# Replacements in a nanobody designed against a TfoX/Sxy family protein

A helical methionine, with an alanine and a leucine nearby, marked the site at which a 116-residue nanobody was modelled on a bacterial TfoX/Sxy family protein. All structures and binding effects described here were predicted, and none was measured experimentally.

Target sequence: MKDGSLEDLPNIGHNLVRKLEDVGILKSEDLLQKGSRAAFMLIRSSDPGACIDMLYALEGAVRGIRWHGLGDEDKQSLRQFYQSIEKSDPDE

Starting nanobody: QVQLQESGGGLVQAGGSLRLSCVASGRITSGILMVWFRQAPGKERKFVAAIYREQTYYAESVKGRFTISRDNAKNTVHLQMNSLKPEDTAVYYCHSTRFRRKKIYWGKGTQVTVSS

Co-folded model of the target and the binder:
Amino acid sequence: MKDGSLEDLPNIGHNLVRKLEDVGILKSEDLLQKGSRAAFMLIRSSDPGACIDMLYALEGAVRGIRWHGLGDEDKQSLRQFYQSIEKSDPDE
Amino acid sequence: QVQLQESGGGLVQAGGSLRLSCVASGRITSGILMVWFRQAPGKERKFVAAIYREQTYYAESVKGRFTISRDNAKNTVHLQMNSLKPEDTAVYYCHSTRFRRKKIYWGKGTQVTVSS
Repeated sequence: MKDGSLEDLPNIGHNLVRKLEDVGILKSEDLLQKGSRAAFMLIRSSDPGACIDMLYALEGAVRGIRWHGLGDEDKQSLRQFYQSIEKSDPDE
Repeated sequence: QVQLQESGGGLVQAGGSLRLSCVASGRITSGILMVWFRQAPGKERKFVAAIYREQTYYAESVKGRFTISRDNAKNTVHLQMNSLKPEDTAVYYCHSTRFRRKKIYWGKGTQVTVSS
């Protein structure tokens, strides 16, 4: 895993770099320290359209693998997190 | 509809402290992500701090100097800002996101000016 530039990580393209920078995640070590779940939740604060595929991309980046290489149990754990933050919305 | 109202800004000398408050008109619970952003003149809005449930998050530029907290009984989020620097000068915005509904709410902002 390379230190430094976010674009050196797998799954992280130009658009995702901007979204990470918008929430103060500037370098690869920042993303690794925060983890995929926190990074995704913070991105949703400025990009409400962020979807589960982005969470998979971030987790793959943290692990140093392409996100389609995540196993079923890992994807299910990430989906449970995704669902939990949506369920935390209060009723209107 | 959620309305957010910031207060507590002002002029302070470098090294000083300010405490910002954000009062929400709708209920804010621990399950709502609350965020402070700031925007310096001519620059993009930048993340400062966030609180979700019992977890807090900070931009590296403010870590150790700023503390975000929530008072659910008063529907209020606070940002305690210590050791202020001229670089902290900005309009500070309170922000809330509804994840499932994909809605974003912003306050009108409160000006913080730190003189050298």

Numbering was sequential along each chain and followed no antibody scheme. Initially, nanobody Leu33, Tyr52, Tyr57 and Phe99 surrounded that methionine, target Met41, while CDR3 also reached the target's acidic tail. Each round was compared with the parent sequence, the best design up to that point.

## Round 1: R101T and K102R

For the R101T/K102R variant, the interface was predicted to bind better. In CDR3, Thr101 gave up the arginine's salt bridge to target Glu92 and backbone hydrogen bond to Asp89. Arg102 kept the lysine's contact with target Pro48 and added hydrogen bonds to its backbone and to Tyr82, despite lying near the positive Arg44. The guanidinium group's extra donors may have outweighed the losses, although neither replacement was tested alone. Both were carried forward.

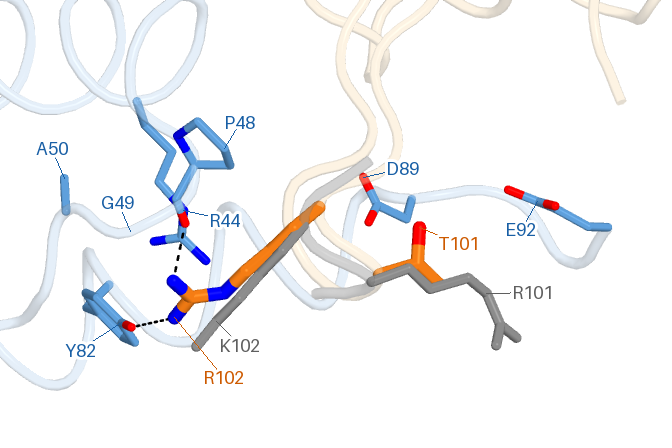
K102R and R101T near target Arg44, Pro48, Tyr82 and Glu92, with old side chains gray, new ones orange and target residues blue. Dashes in these pictures mark polar contacts in a single prediction; only those that persist from model to model count as bonds in the text.

## Round 2: R53G and Q55E

R53G with Q55E was flagged for a large predicted affinity loss. In CDR2, Arg53 had only grazed target Ser88, and neither Gly53 nor either residue at position 55 touched the target consistently. The contacts did not explain the result, and the parent sequence was kept.

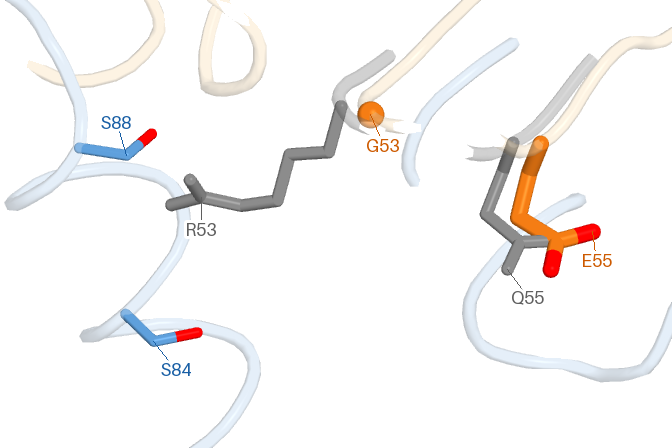
R53G and Q55E with target Ser84 and Ser88.

## Round 3: F99H, R100N and Y105K

With F99H, R100N and Y105K applied to CDR3, predicted binding was greatly reduced, and the variant could not be placed reliably. Phe99 had lain against target Met41, Arg44, Ile85 and Glu86, Arg100 had met Glu86 and Asp89, and Tyr105 had brushed Glu92. Polar histidine may have suited the partly hydrophobic site poorly. The set was discarded.

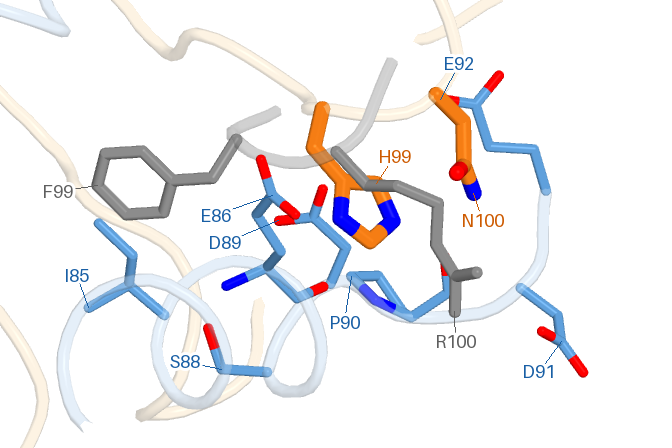
F99H and R100N overlaid on the parent pose, near target Ile85, Glu86 and Asp89.

## Round 4: L33Q, Y52W and T97P

When L33Q, Y52W and T97P were applied, modelled binding weakened sharply, leaving no dependable pose. Leu33 (CDR1) and Tyr52 (CDR2) had flanked target Met41, with Tyr52 also hydrogen-bonding to Ser88, while Thr97 (CDR3) had bonded to the Ser45 backbone. Added polarity, added bulk or proline's rigidity could each have been responsible. None was retained.

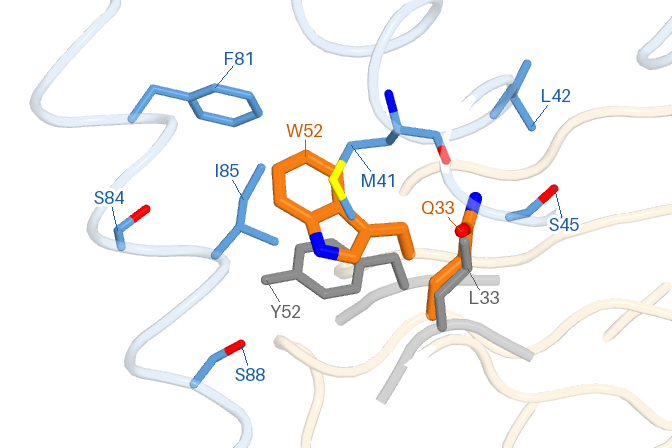
Y52W and L33Q near target Met41, Ser45 and Ser88.

## Round 5: R102E and I104T

For the R102E/I104T variant, the interface was predicted to bind far worse, and its geometry was uncertain. Both original CDR3 residues had rested on target Pro48. Glutamate removed the like charge near target Arg44 but could not donate arginine's hydrogen bonds, and threonine offered the proline less nonpolar surface. The parent sequence stood.

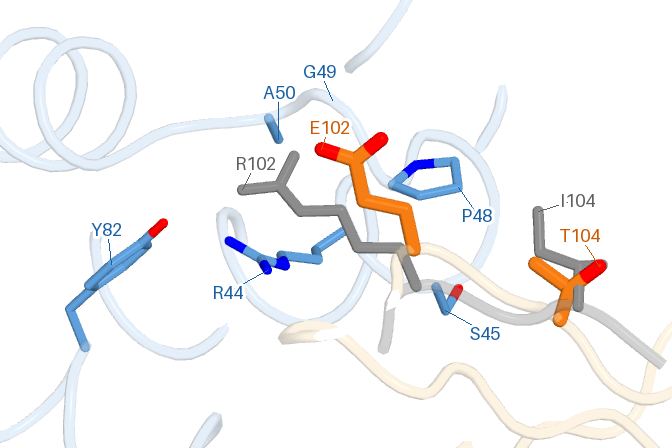
R102E and I104T near target Arg44, Pro48 and Tyr82.

## Round 6: Y52M and R102V

Y52M with R102V was flagged for a large predicted affinity loss, with no trustworthy binding mode. Methionine lacked the hydroxyl for a hydrogen bond to target Ser88, and valine lacked the reach and donors that Arg102 had offered Pro48 and Tyr82. Either loss may have mattered, and the pair was dropped.

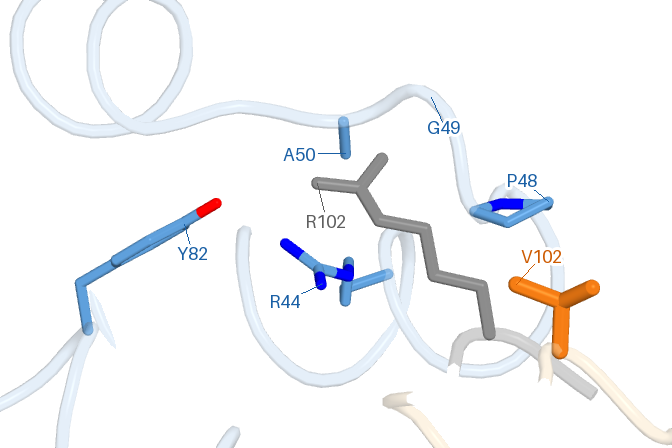
R102V near target Arg44, Pro48 and Tyr82.

## Round 7: R53Y, R98E and R102P

With R53Y, R98E and R102P applied, predicted binding was much reduced, and the complex was poorly defined. Arg53 had been peripheral, but Arg98 (CDR3) had formed a salt bridge with target Glu92. Glutamate there plausibly repelled the acidic tail, while Pro102 could not reproduce arginine's hydrogen bonds. The parent sequence was unchanged.

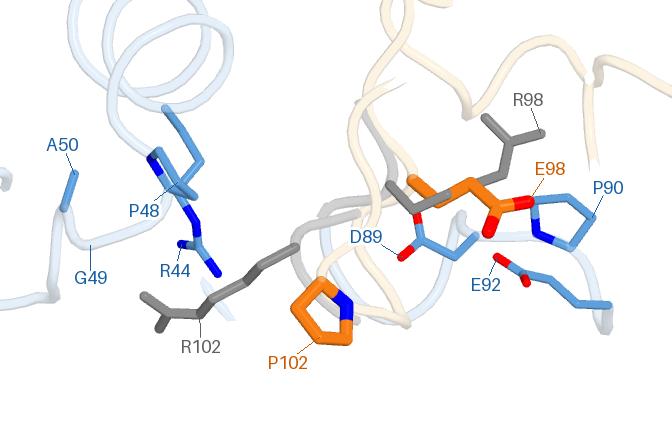
R102P and R98E overlaid on the parent pose, near target Pro48, Asp89 and Glu92.

## Round 8: Y57F, H95Q and R98A

When Y57F, H95Q and R98A were applied, modelled binding strengthened. Phe57 (CDR2) kept tyrosine's contacts with the nonpolar target Ala38 and Leu42, though not with Met41. Gln95 (CDR3) preserved histidine's hydrogen bond to the target Ser45 backbone, and Ala98 relinquished Asp89 and the Glu92 salt bridge.

Elsewhere, nanobody Thr29, Phe47 and Thr97 gained contacts with target Pro90, Gly24 and Arg44, respectively. Nanobody Leu33 lost its packing, and Glu44 no longer sat near the like-charged target Asp22. These shifts suggested a better overall seating that could not be credited to one replacement. All three entered the parent sequence.

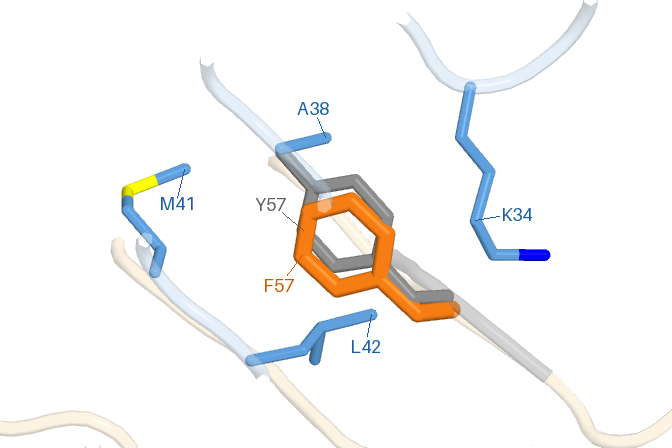
Y57F near target Ala38, Met41 and Leu42.

## Round 9: R27G, Y52M and T97V

For the R27G/Y52M/T97V variant, the interface was predicted to bind worse. Met52 still touched target Met41, and Val97 still touched Arg44 and Ser45, but Gly27 (CDR1) lost arginine's salt bridge to Asp91. That loss may have contributed, as may contacts lost by nanobody Phe47, Arg100 and Arg102. The set was not adopted.

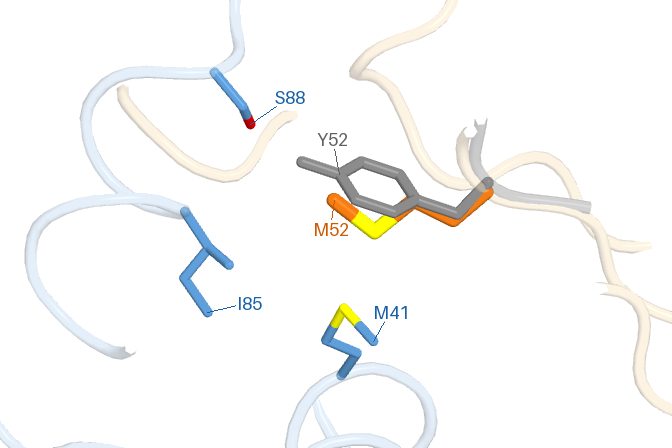
Y52M near target Met41, Ile85 and Ser88.

## Round 10: Y52L, R53E and I104L

Y52L, R53E and I104L together were flagged for a predicted affinity loss. Leu52 kept target Met41 and added Ala38, Leu104 kept Ser45 and Pro48, and Glu53 lost arginine's faint contact with Ser88. Nanobody Thr29 left target Pro90, but other contacts appeared, so no clear cause emerged. The parent sequence was kept.

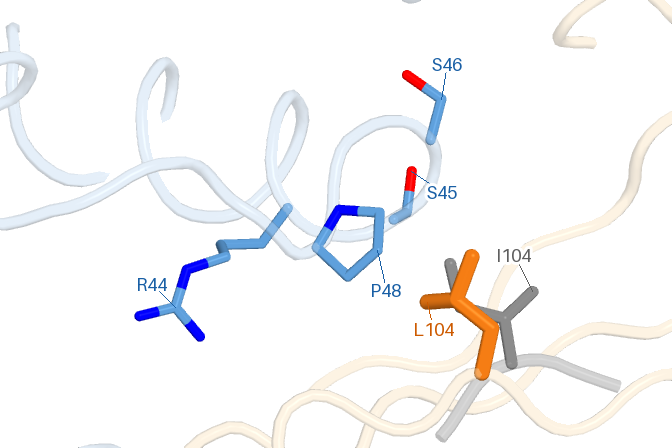
I104L near target Ser45, Ser46 and Pro48.

## Round 11: Y52K, T97S and R100Y

With Y52K, T97S and R100Y applied, predicted binding fell steeply, and no reliable placement was found. Lysine brought charge to a position facing target Met41, serine removed a methyl group near Arg44 and Ser45, and tyrosine removed a positive charge beside Glu86. Any of these could have been costly, and none was kept.

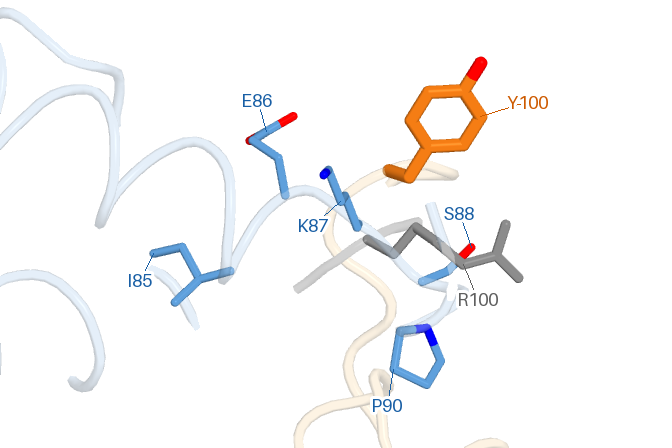
R100Y near target Ile85, Glu86 and Lys87.

## Round 12: A50S, F57A and F99Y

When A50S, F57A and F99Y were applied, modelled binding weakened greatly, and the pose became doubtful. Ala50 (CDR2) had only skimmed target Leu42, but F57A removed the ring covering Ala38 and Leu42, and F99Y introduced a hydroxyl near Met41 and Ile85. Poorer hydrophobic packing was a plausible cause. The variant was set aside.

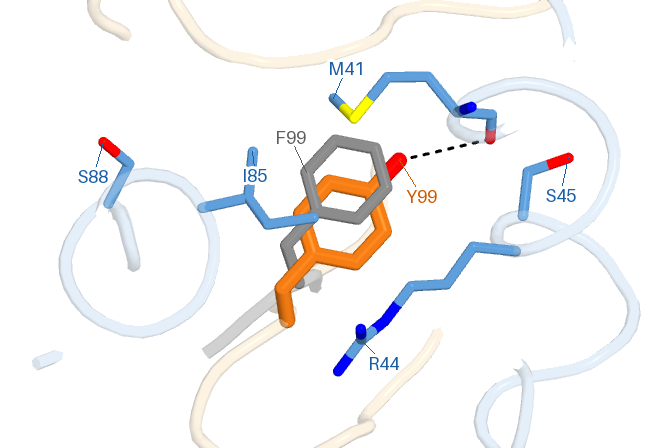
F99Y near target Met41, Arg44 and Ile85.

## Round 13: R53G, F57Y and I104G

For the R53G/F57Y/I104G variant, the interface was predicted to bind far worse. Tyr57 preserved the contacts with target Ala38 and Leu42, whereas Gly104 lost Ser45 and Pro48, and Gly53 made no lasting contact. Lost packing or looser loops may have contributed, and R53G had also accompanied the large decline in round 2. The parent sequence stood.

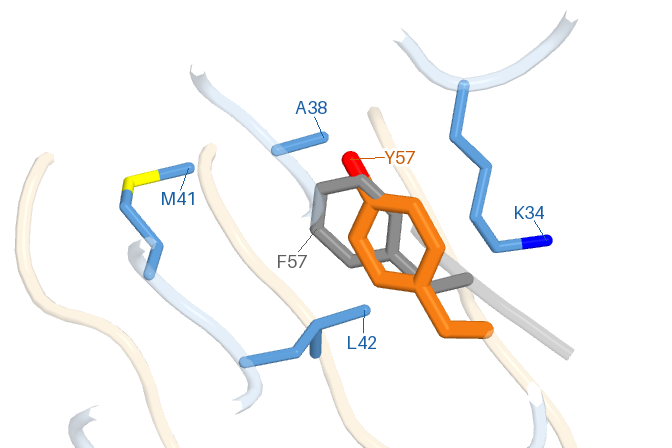
F57Y near target Ala38, Met41 and Leu42.

## Round 14: R53K, F99I and R102L

R53K, F99I and R102L together were flagged for a large predicted affinity loss, with the binding mode unresolved. Lys53 conserved a peripheral charge, but Ile99 removed the aromatic ring beside target Met41 and Ile85. Leu102 could supply neither arginine's hydrogen bonds nor the salt bridge it had by then formed with target Glu86. Hydrophobicity alone seemed insufficient, and the set was discarded.

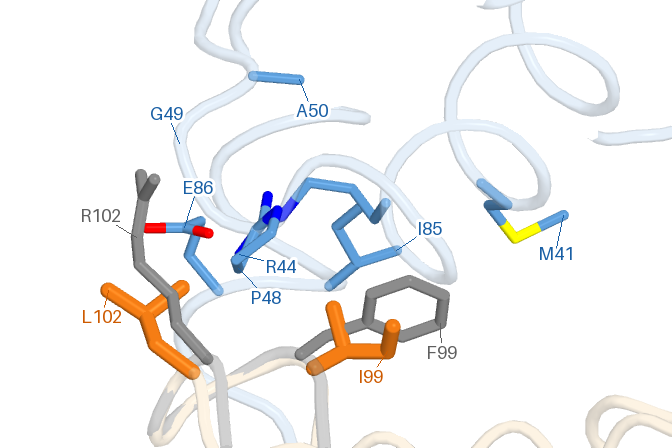
R102L and F99I overlaid on the parent pose, near target Met41, Pro48, Ile85 and Glu86.

## Round 15: S30M and G31E

With S30M and G31E applied to CDR1, predicted binding was greatly reduced, and no convincing pose remained. Ser30 and Gly31 had made only glancing contact with target Pro90 and Ser88, which explained little. Crowding or repulsion from the acidic tail was possible. Neither replacement was retained.

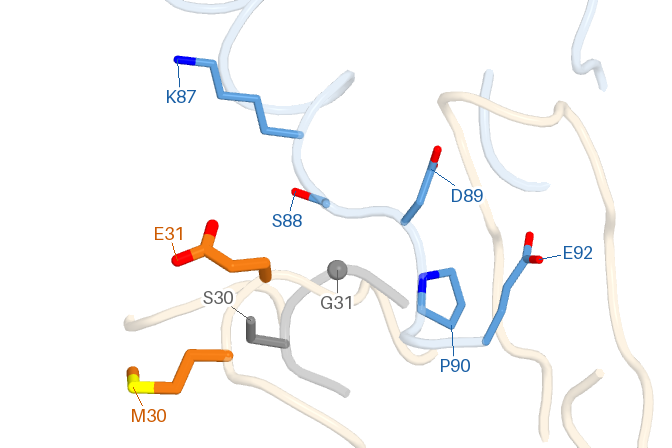
G31E and S30M near target Ser88, Asp89 and Pro90.

## Round 16: Y52F, F99W and R100L

When Y52F, F99W and R100L were applied, modelled binding weakened markedly, and the placement was unreliable. Phe52 kept a ring for target Met41, but tryptophan may have been too large for the space by Met41, Arg44 and Ile85. Leu100 also removed the positive charge beside target Glu86. The parent sequence was kept.

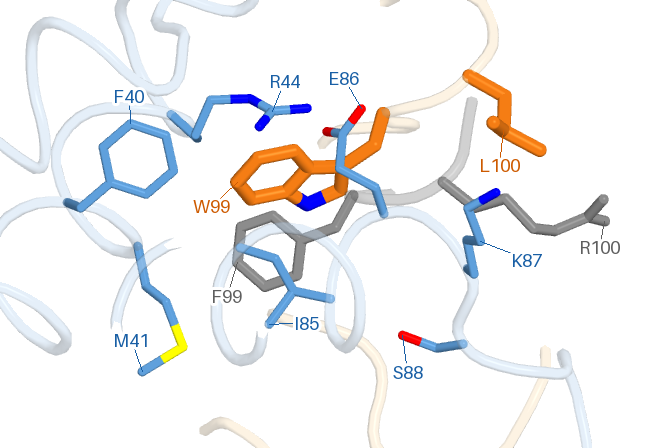
F99W and R100L overlaid on the parent pose, near target Met41, Arg44, Ile85 and Glu86.

## The final design and the target's preferences

The best design came from round 8 and carried Y57F, H95Q, R98A, R101T and K102R. It was predicted to bind far better than the starting nanobody, with a confidently modelled interface.

Final nanobody: QVQLQESGGGLVQAGGSLRLSCVASGRITSGILMVWFRQAPGKERKFVAAIYREQTFYAESVKGRFTISRDNAKNTVHLQMNSLKPEDTAVYYCQSTAFRTRKIYWGKGTQVTVSS

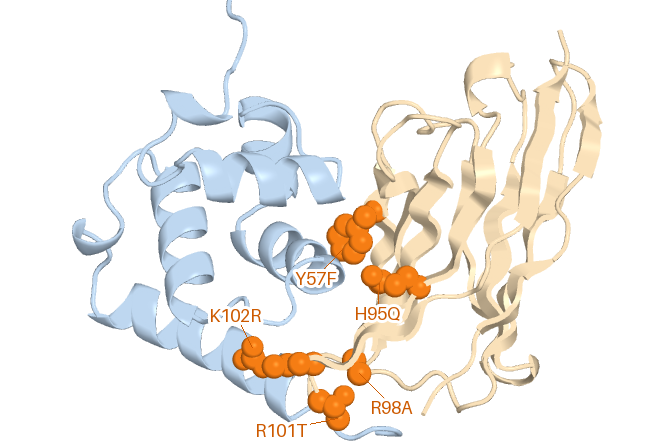
The final complex, with the target pale blue, the nanobody pale orange and side chains differing from the start as orange spheres.

Because replacements were always combined, preferences at single positions remained inferences. The predictions favored aromatic cover of the target's hydrophobic surface: Phe99 against Met41, Arg44 and Ile85, Tyr52 against Met41, Phe57 against Ala38 and Leu42, and framework Phe47 against Val23, Gly24 and Leu42.

Around this core, they favored a long, positive hydrogen-bond donor, Arg102, reaching target Pro48, Tyr82 and Glu86. Nanobody Gln95 bonded to the target Ser45 backbone, Thr97 sat against Arg44 and Ser45, and Ile104 gave Pro48 a nonpolar partner. Nanobody Arg27 and Arg100 met the acidic target Asp91 and Glu86, whereas salt bridges to Glu92 appeared dispensable.

The predictions disfavored every variant that replaced Phe99, Arg102, Tyr52 or Ile104. They also argued against treating lightly contacting loop positions as free, since changes to nanobody Ser30, Gly31 and Arg53 accompanied large predicted losses.